The starting design is a nanobody modelled against a DUF4276 family protein from Acidithiobacillus.

Starting design: QVQLVESGGGLVQAGGSLRLSCAASGATSSIDSMTWFRQAPGKEREFVAAVGLKTDFTTYLPSVKGRFTISRDNAKNTVYLQMSSLKPEDTAVYYCGGSGAVWSSRAEFIDYWGQGTQVTVSS

Target: MNIYLVVEGEKTETLVYNKWIGYTNNSLRVVRSISDVSVNNVYMIVGNGWPCYLDRIKAAVEDVCTKTDAHGLQLFSRLVVAVDTETVTVEEKTAEITKTVTEALNGSHMAFDLHVVAQHFCIEAWFLGNKNLVLHTQLALSKEDIKNYNVSKLDPELLCVPSNSSVGSKAQYAEKYLARLIKDKFPKSSYSKNDPGPILHEKYYKSIVSRFNNAGHIQSFGSFIKAFT

Modelled complex:
């Protein structure tokens, strides 16, 4: 099974997906060149943000419909589109992406399945699901964040921004909260969109899977599991 | 686990109509699309129609487009296939499938199958 994957951002998503796909399914291998696609590959491309992301999705649909292997058979059987929901629901974002894909098909018959990995409300909400960032940690930078909204106990997808916050968005707050937690837990590491740090490790990924399975939190993460298993 | 139960199959004359139902129960949040397939004797399962459970997106096999309509009732966790202008070549066992994909037209990507319901169209 070969998967065509479009990720929204070229920083965090490319780094995390490159590692986490293999942790989810060790028979899949991520590739960045279409000439490297053979068997059980994930061909990952970057969408360059909105509105350019829509054009990238349309190009991906064309590739899925037209690319063949050395025997003339369909090369890709699955299209995966990964996107932050930001200010809309998972359902609303999924419908938007689905509409873009169906418009790009322009009445052609589909011979692939579609997965939308809707990261609610941003991918950092998933990363905040690791309880071990809080447990047995000397909380210094993140002390007020934990007091405002304790992500080790409460669902990170329901994160509340403090009323006195000057951040421009809920996603910006989630990113800063995560960076403070990671710095408190791993003083020699950091989190940024260019360098996700400990998030790339399998132990971190397994803690997210545990949060999803055992607490029923970060429910949008279920779409990542579905897409790559 | 998701359980799918088809109903509404039977014998009908050519040109007639029939409505199939597929009721889903169990962990239904694990599926995002439901798909009808059919299998005539000695043939592989053939895609017929699909509906997105959160998107209302629908798609059809070209040979049934305009004759068949797929719809859903989320309150009942049920999907319907309204079949009109039936032809003898529509004779098959009709299967309902559930998938975690937004849509799926390929049998290998169906996660849950019903047991099927027979549709027989006489001339």
């Amino acid at each position: 099974m070969n998967i065509y994957l479009v990720v929204e951002g070229e920083k965090t998503e490319t780094l995390v997906y490159n590692k986490w796909i293999g942790y989810t399914n060790n028979s899949l291998r991520v590739v960045r060149s279409i000439s490297d696609v053979s068997v059980n590959n994930v061909y990952m491309i970057v969408g360059n943000g909105w509105p350019c992301y829509l054009d990238r999705i349309k190009a991906a649909v064309e590739d899925v419909c037209t690319k063949t292997d050395a025997h003339g058979l369909q090369l890709f059987s699955r299209l995966v589109v990964a996107v932050d929901t930001e200010t809309v629901t998972v359902e609303e974002k999924t419908a938007e992406i689905t509409k873009t894909v169906t418009e790009a098909l322009n009445g052609s018959h589909m011979a692939f399945d579609l997965h939308v990995v809707a990261q609610h409300f941003c991918i950092e909400a998933w990363f905040l699901g690791n309880k071990n960032l809080v447990l047995h940690t000397q909380l210094a930078l993140s002390k007020e964040d934990i007091k405002n909204y304790n992500v080790s106990k409460l669902d990170p997808e329901l994160l509340c921004v403090p009323s006195n916050s000057s951040v421009g968005s809920k996603a910006q707050y989630a990113e800063k909260y995560l960076a403070r937690l990671i710095k408190d837990k791993f003083p020699k590491s950091s989190y940024s969109k260019n360098d996700p740090g400990p998030i790339l490790h399998e132990k971190y990924y397994k803690s997210i899977v545990s949060r999803f399975n055992n607490a029923g939190h970060i429910q949008s993460f279920g779409s990542f599991i579905k897409a790559f298993t | 686990q998701v359980q799918l139960v088809e109903s509404g199959g039977g014998l009908v004359q050519a040109g007639g109509s029939l409505r199939l139902s597929c009721a889903a129960s169990g962990a239904t949040s694990s599926i995002d699309s439901m798909t009808w397939f059919r299998q005539a004797p000695g043939k592989e399962r053939e895609f017929v129609a699909a509906v997105g459970l959160k998107t209302d997106f629908t798609t059809y096999l070209p040979s049934v487009k305009g004759r068949f309509t797929i719809s859903r009732d989320n309150a009942k966790n049920t999907v319907y296939l309204q079949m009109s202008s039936l032809k003898p070549e529509d004779t098959a066992v009709y299967y309902c499938g559930g998938s975690g994909a937004v849509w799926s037209s390929r049998a290998e990507f169906i996660d849950y199958w019903g047991q099927g319901t027979q549709v027989t169209v006489s001339s």

CDR3 supplies most of the interface. Binder Val102 and Trp103 make backbone hydrogen bonds with target Leu114, on a strand, while their side chains reach a neighbouring helix. CDR2 leans on that helix too, and binder Asp32 in CDR1 forms a salt bridge with target Lys226. All structures and binding changes here are computational predictions, not observations.

Trial 1 is Gly100Ser+Ala101Leu, in CDR3. Gly100 grazes target His115 and Lys226, and Ala101 rests on target Asp113 and His115. With these mutations, the binder is predicted to bind far less tightly. No reliable pose emerges. Leucine may be too bulky beside the strand, though the serine could also contribute.

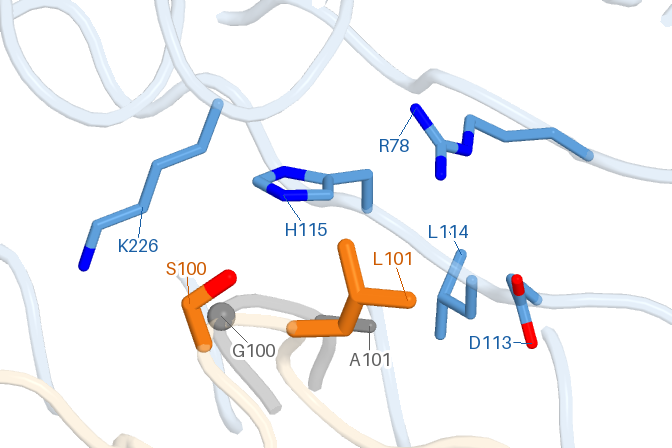
Ala101Leu and Gly100Ser near target Asp113, His115 and Lys226, with old side chains gray, new ones orange and target residues blue. In every panel, a dashed line is a polar contact in that particular model; some don't hold up in repeat predictions, and the text doesn't count them.

Trial 2 is Ser29Phe+Gly100Thr+Trp103His. Ser29, in CDR1, and Gly100 both skim target Lys226. Trp103 spreads across target Thr98, Val101, Thr102, Leu105, Met110, Phe112 and Leu114, hydrogen bonding to the Phe112 backbone. Per the model, binding stays about level with the running best, and the mutations are dropped. His103 keeps the strand pairing, packs against target Met110 and bonds to its backbone. Thr100 meets target Lys226, which Phe29 only brushes. Tryptophan's broad footprint therefore seems replaceable.

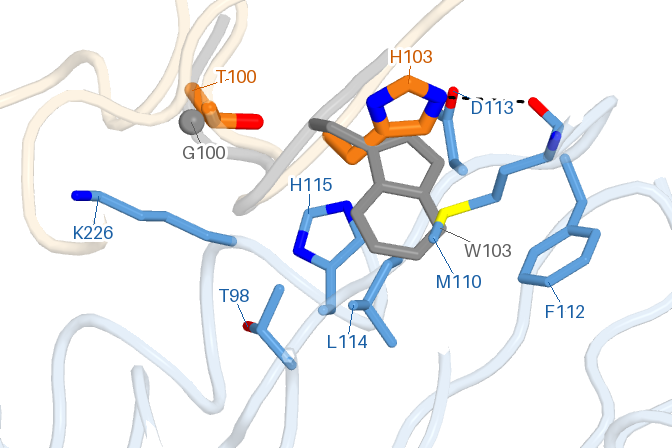
Trp103His and Gly100Thr with target Met110, Leu114 and Lys226.

Trial 3 is Thr59Asn+Ala101Glu+Ser105Arg. Thr59, in CDR2, lightly touches target Met110, Ala101 lies on the strand, and Ser105, in CDR3, bonds to the Met110 backbone. This form is predicted to perform far worse than the running best. Its placement is uncertain. One possible cause is repulsion between Glu101 and target Asp113.

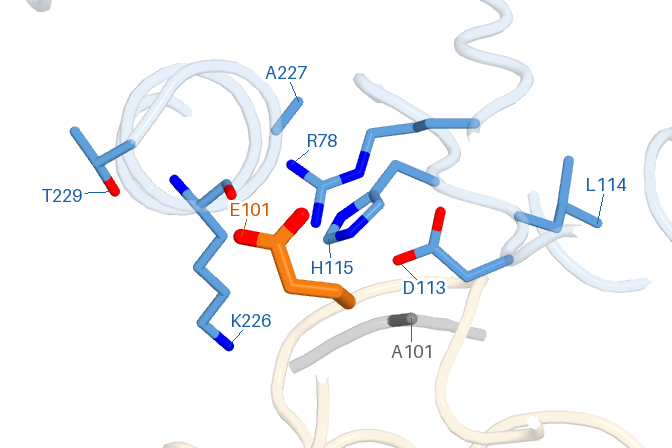
Ala101Glu laid onto the earlier design's pose, near target Asp113 and His115.

Trial 4 is Ile31Val+Phe109Ile. Ile31, in CDR1, scarcely reaches target Lys226, while Phe109, in CDR3, sits against target Met1, Ser77, Arg78 and Asp113. The computed effect is strongly unfavorable. There is no dependable pose to inspect, but branched isoleucine may cover this patch less well than a flat ring.

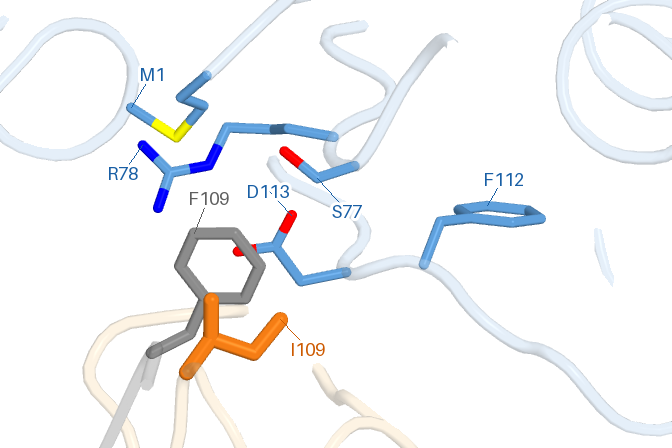
Phe109Ile beside target Met1, Ser77, Arg78 and Asp113.

Trial 5 is Val102Ile+Ser105Arg. Val102 fits between target helix residues Thr94 and Thr98 and strand residues Leu114 to Val116; Ser105 bonds to target Met110. With this pair, the modelled binder holds far less tightly. It finds no convincing position. Either larger side chain could crowd CDR3 away from the strand.

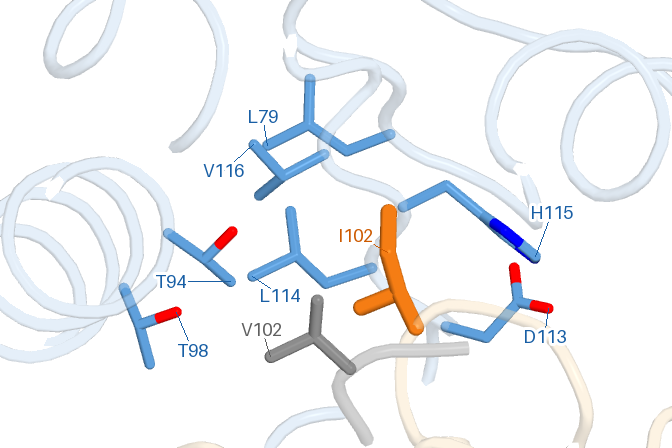
Val102Ile laid onto the earlier design's pose, among target Thr94, Thr98 and Leu114.

Trial 6 is Ser29Pro+Trp103Arg+Phe109Ile. Ser29 is peripheral, Trp103 covers a largely nonpolar target surface, and Phe109 covers the patch around target Arg78. Predicted binding moves sharply downward. The pose is unresolved. Burying arginine's charge could be costly, although Phe109Ile also accompanies the drop in trial 4.

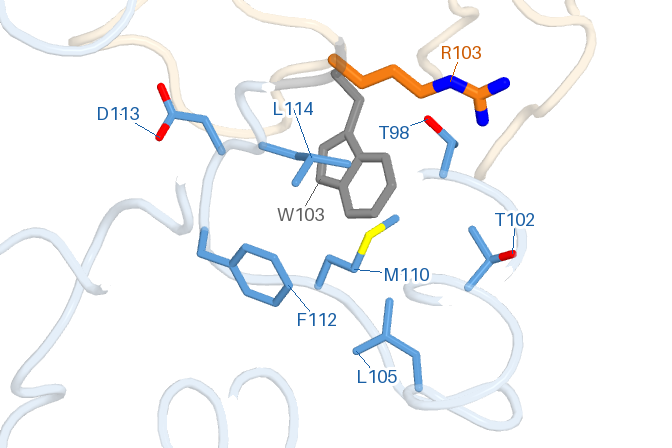
Trp103Arg laid onto the earlier design's pose, near target Leu105, Met110 and Phe112.

Trial 7 is Ile31Ala+Gly100Glu, replacing two residues in glancing contact with target Lys226. In the model, this form performs worse than the running best. Glu100 packs against that lysine without forming a salt bridge, and Ala31 has no stable contact. Binder Trp103 loses target Thr102 and its bond to the Phe112 backbone, suggesting that the loop shifts.

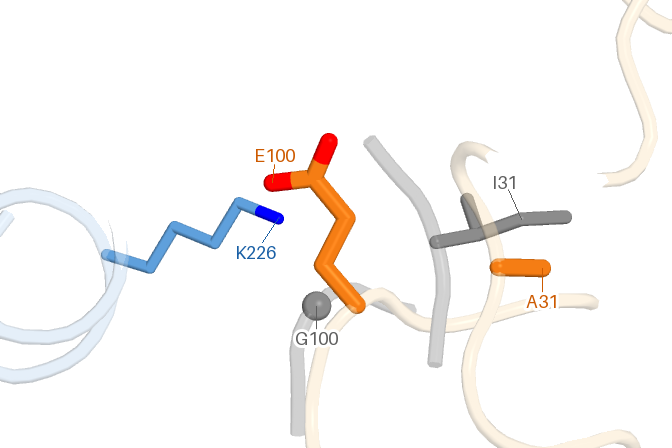
Gly100Glu and Ile31Ala with target Lys226.

Trial 8 is Val102Leu+Trp103Tyr, changing both residues that pair with target Leu114 and touch target Thr98. The prediction is strongly unfavorable. No trustworthy pose results. Leucine may overfill the valine's space, but its effect cannot be separated from the tyrosine's.

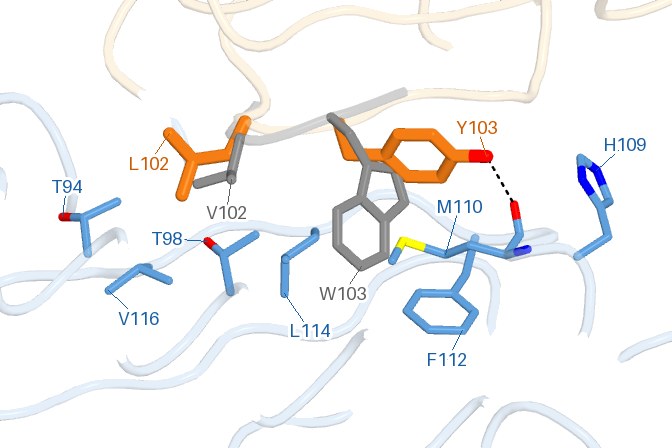
Trp103Tyr and Val102Leu near target Thr98, Met110 and Leu114.

Trial 9 is Gly100Lys+Ser105Arg+Phe109Val. The original residues respectively graze target Lys226, bond to target Met110 and lean on the patch around target Arg78. With these mutations, the binder is expected to bind far less tightly. The model cannot place it reliably. Added positive charge near Lys226, arginine's bulk and the missing ring are all plausible causes.

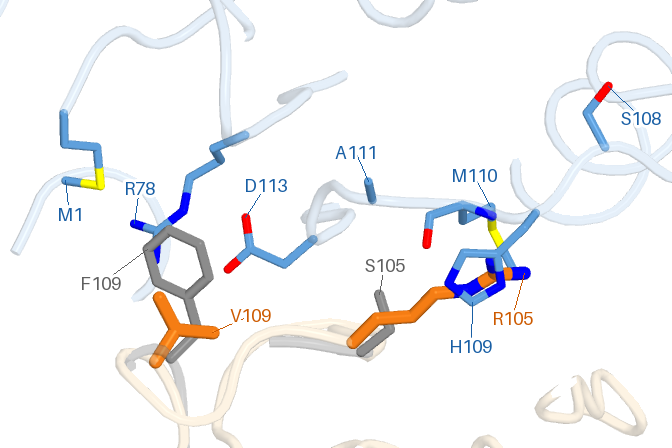
Phe109Val and Ser105Arg laid onto the earlier design's pose, near target Met1, Arg78 and Met110.

Trial 10 is Thr55Phe+Phe109Tyr. Thr55, in CDR2, rests on target helix residues Thr94 and Ala95; Phe109 touches target Met1, Ser77, Arg78 and Asp113. Per the model, binding moves downward from the running best, still the starting design. Phe55 trades target Ala95 for Glu91, and Tyr109 hydrogen bonds to Ser77 but leaves Arg78. Binder Phe57 and Trp103 both lose target Thr102, so the added bulk may tilt the nanobody.

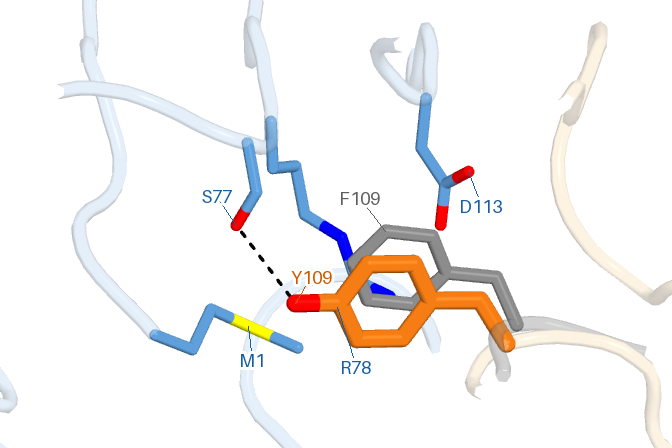
Phe109Tyr with target Met1, Ser77, Arg78 and Asp113.

Trial 11 is Asp32Glu+Gly100Thr+Val102Leu. Asp32 pairs with target Lys226, Gly100 lies close by, and Val102 sits between helix and strand. This form is predicted to fare far worse than the running best. It has no well-defined pose. Since Gly100Thr is tolerated in trial 2, the longer side chains at 32 and 102 are likelier causes.

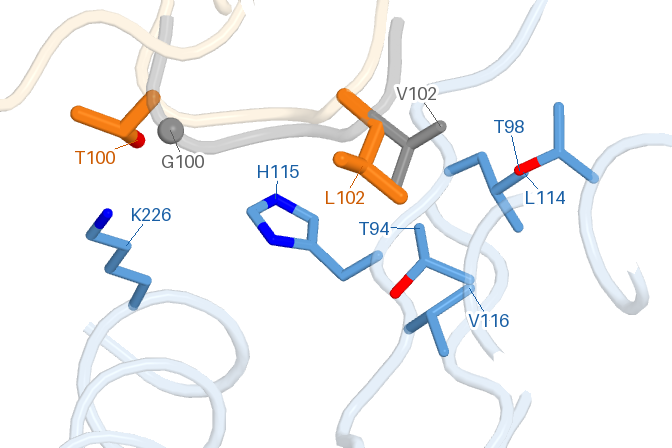
Val102Leu and Gly100Thr near target Thr94, Leu114 and Lys226.

Trial 12 is Thr55Val+Ser105Met. Thr55 contacts target Thr94 and Ala95, and Ser105 bonds to the target Met110 backbone. The computed effect is favorable, and this becomes the running best. Val55 keeps both helix contacts, Met105 exchanges the hydrogen bond for packing against target Ala111, and binder Trp103 gains target Asp113. Valine has threonine's shape without a hydroxyl to bury, which may help, though neither mutation is tested alone.

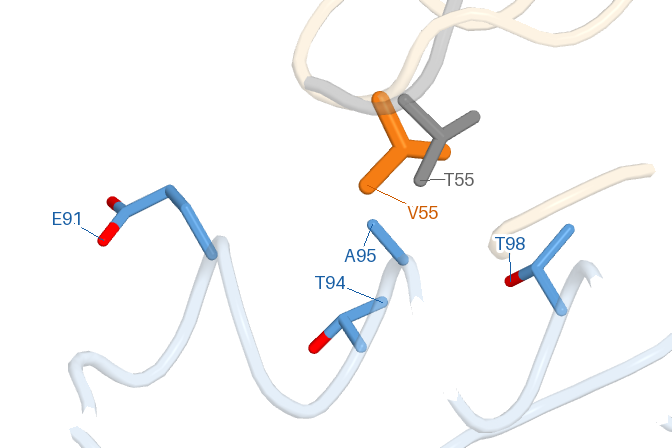
Thr55Val beside target Glu91, Thr94, Ala95 and Thr98.

Trial 13 adds Ser30Ala+Phe57Glu+Phe109Tyr to that design. There, Ser30 brushes target Lys226, Phe57 in CDR2 lies on target Thr98, and Phe109 holds its original patch. With these mutations, the binder is predicted to bind less tightly. Ala30 stays marginal, Glu57 touches target Thr98 and Lys99, and Tyr109 again bonds to target Ser77 while losing Arg78. Despite gains elsewhere in CDR3, binder Trp103 loses target Thr98, Asp113 and its Phe112 hydrogen bond. The new polar contacts apparently do not repay these losses.

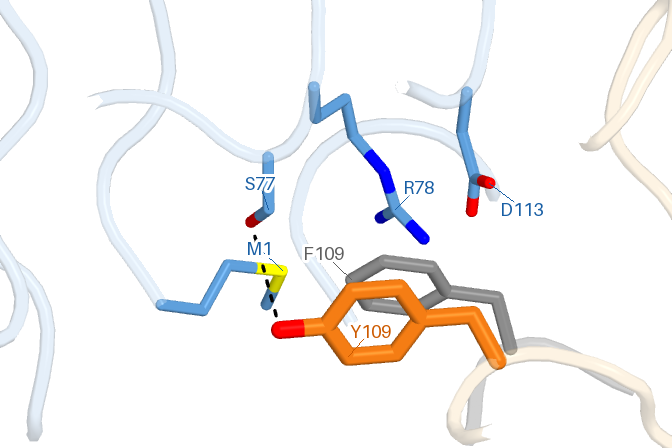
Phe109Tyr among target Met1, Ser77, Arg78 and Asp113.

Trial 14 is Ser29Phe+Trp103Leu+Met105Ser. Ser29 has no stable contact, Trp103 touches target Thr98, Val101, Leu105 and Phe112 to Leu114, and Met105 rests on target Ala111. Modelled binding moves sharply upward, giving a new running best. Leu103 keeps the strand pairing and packs against target Met110. The restored Ser105 bonds to the target backbone at Met110 and Phe112 and, through its own backbone, to target Asp113. Binder Val102 gains target Thr94 and His115, binder Phe57 gains target Lys99, and Phe29 only grazes target Lys226. A smaller nonpolar residue at 103 may let the loop seat more closely, but the credit belongs to the combination.

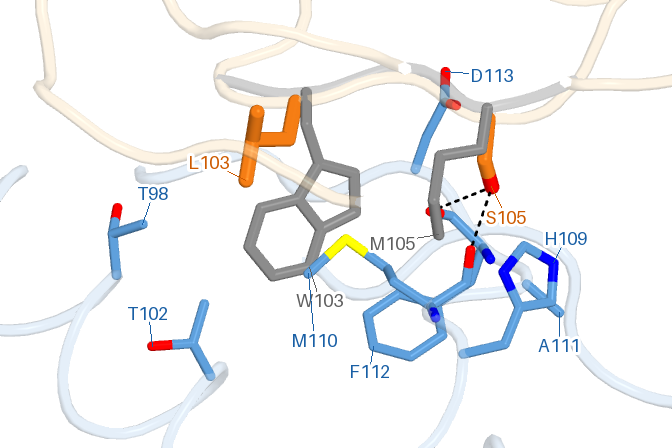
Trp103Leu and Met105Ser with target Met110, Phe112 and Asp113.

Trial 15 is Phe57Trp+Leu103Asn. Phe57 now lies across target Ala95, Thr98 and Lys99, with Leu103 against target Met110. In the model, this form performs far worse than the running best. No credible pose remains. Tryptophan may crowd the helix, or the short, polar asparagine may suit methionine poorly.

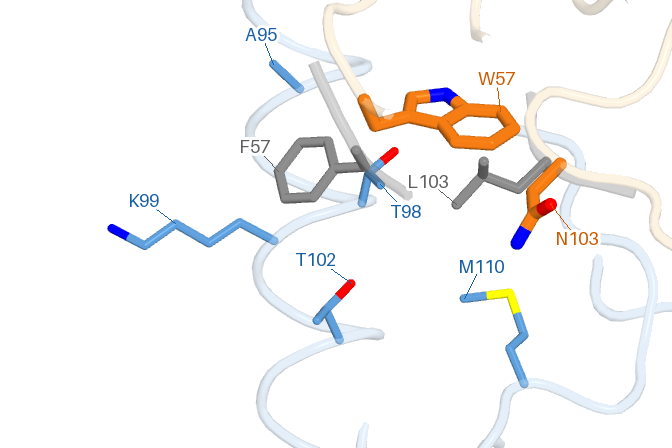
Leu103Asn and Phe57Trp near target Ala95, Thr98, Lys99 and Met110.

The overall best comes from trial 14. It carries Ser29Phe+Thr55Val+Trp103Leu and is predicted to bind far better than the start, with a confidently modelled interface.

Final design: QVQLVESGGGLVQAGGSLRLSCAASGATFSIDSMTWFRQAPGKEREFVAAVGLKVDFTTYLPSVKGRFTISRDNAKNTVYLQMSSLKPEDTAVYYCGGSGAVLSSRAEFIDYWGQGTQVTVSS

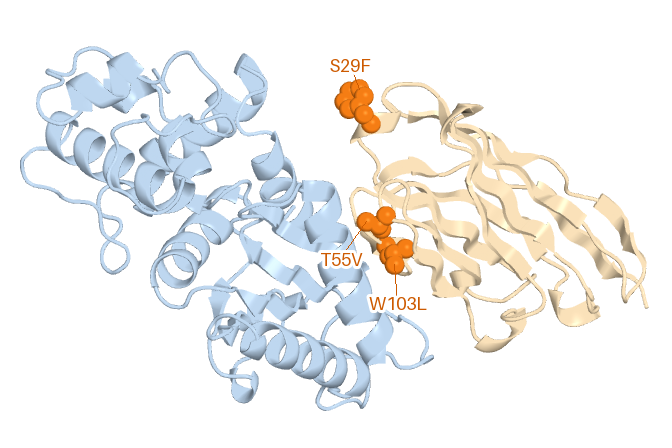
The final complex, with the target pale blue, the binder pale orange and side chains that differ from the start as orange spheres.

The predictions favor a CDR3 that pairs its backbone with target Leu114 and keeps its central side chains compact: alanine at 101, valine at 102 and leucine at 103. Binder Ser104 and Ser105 supply hydrogen bonds to target Asp113 and the preceding loop, binder Arg106 bonds to target Gln74, and phenylalanine at 109 covers the patch around target Arg78. Outside CDR3, the favored binder sets nonpolar Val55 and Phe57 against the helix, framework Phe47 and Pro62 against target His109, and acidic Asp32 opposite target Lys226.

The predictions disfavor designs with larger residues at binder positions 101 or 102, charge at 100, arginine, tyrosine or asparagine at 103, arginine at 105, or any tested replacement of Phe57 or Phe109, although each warning rests on combined mutations. Overall, this target appears to reward close backbone fit more than added side-chain bulk.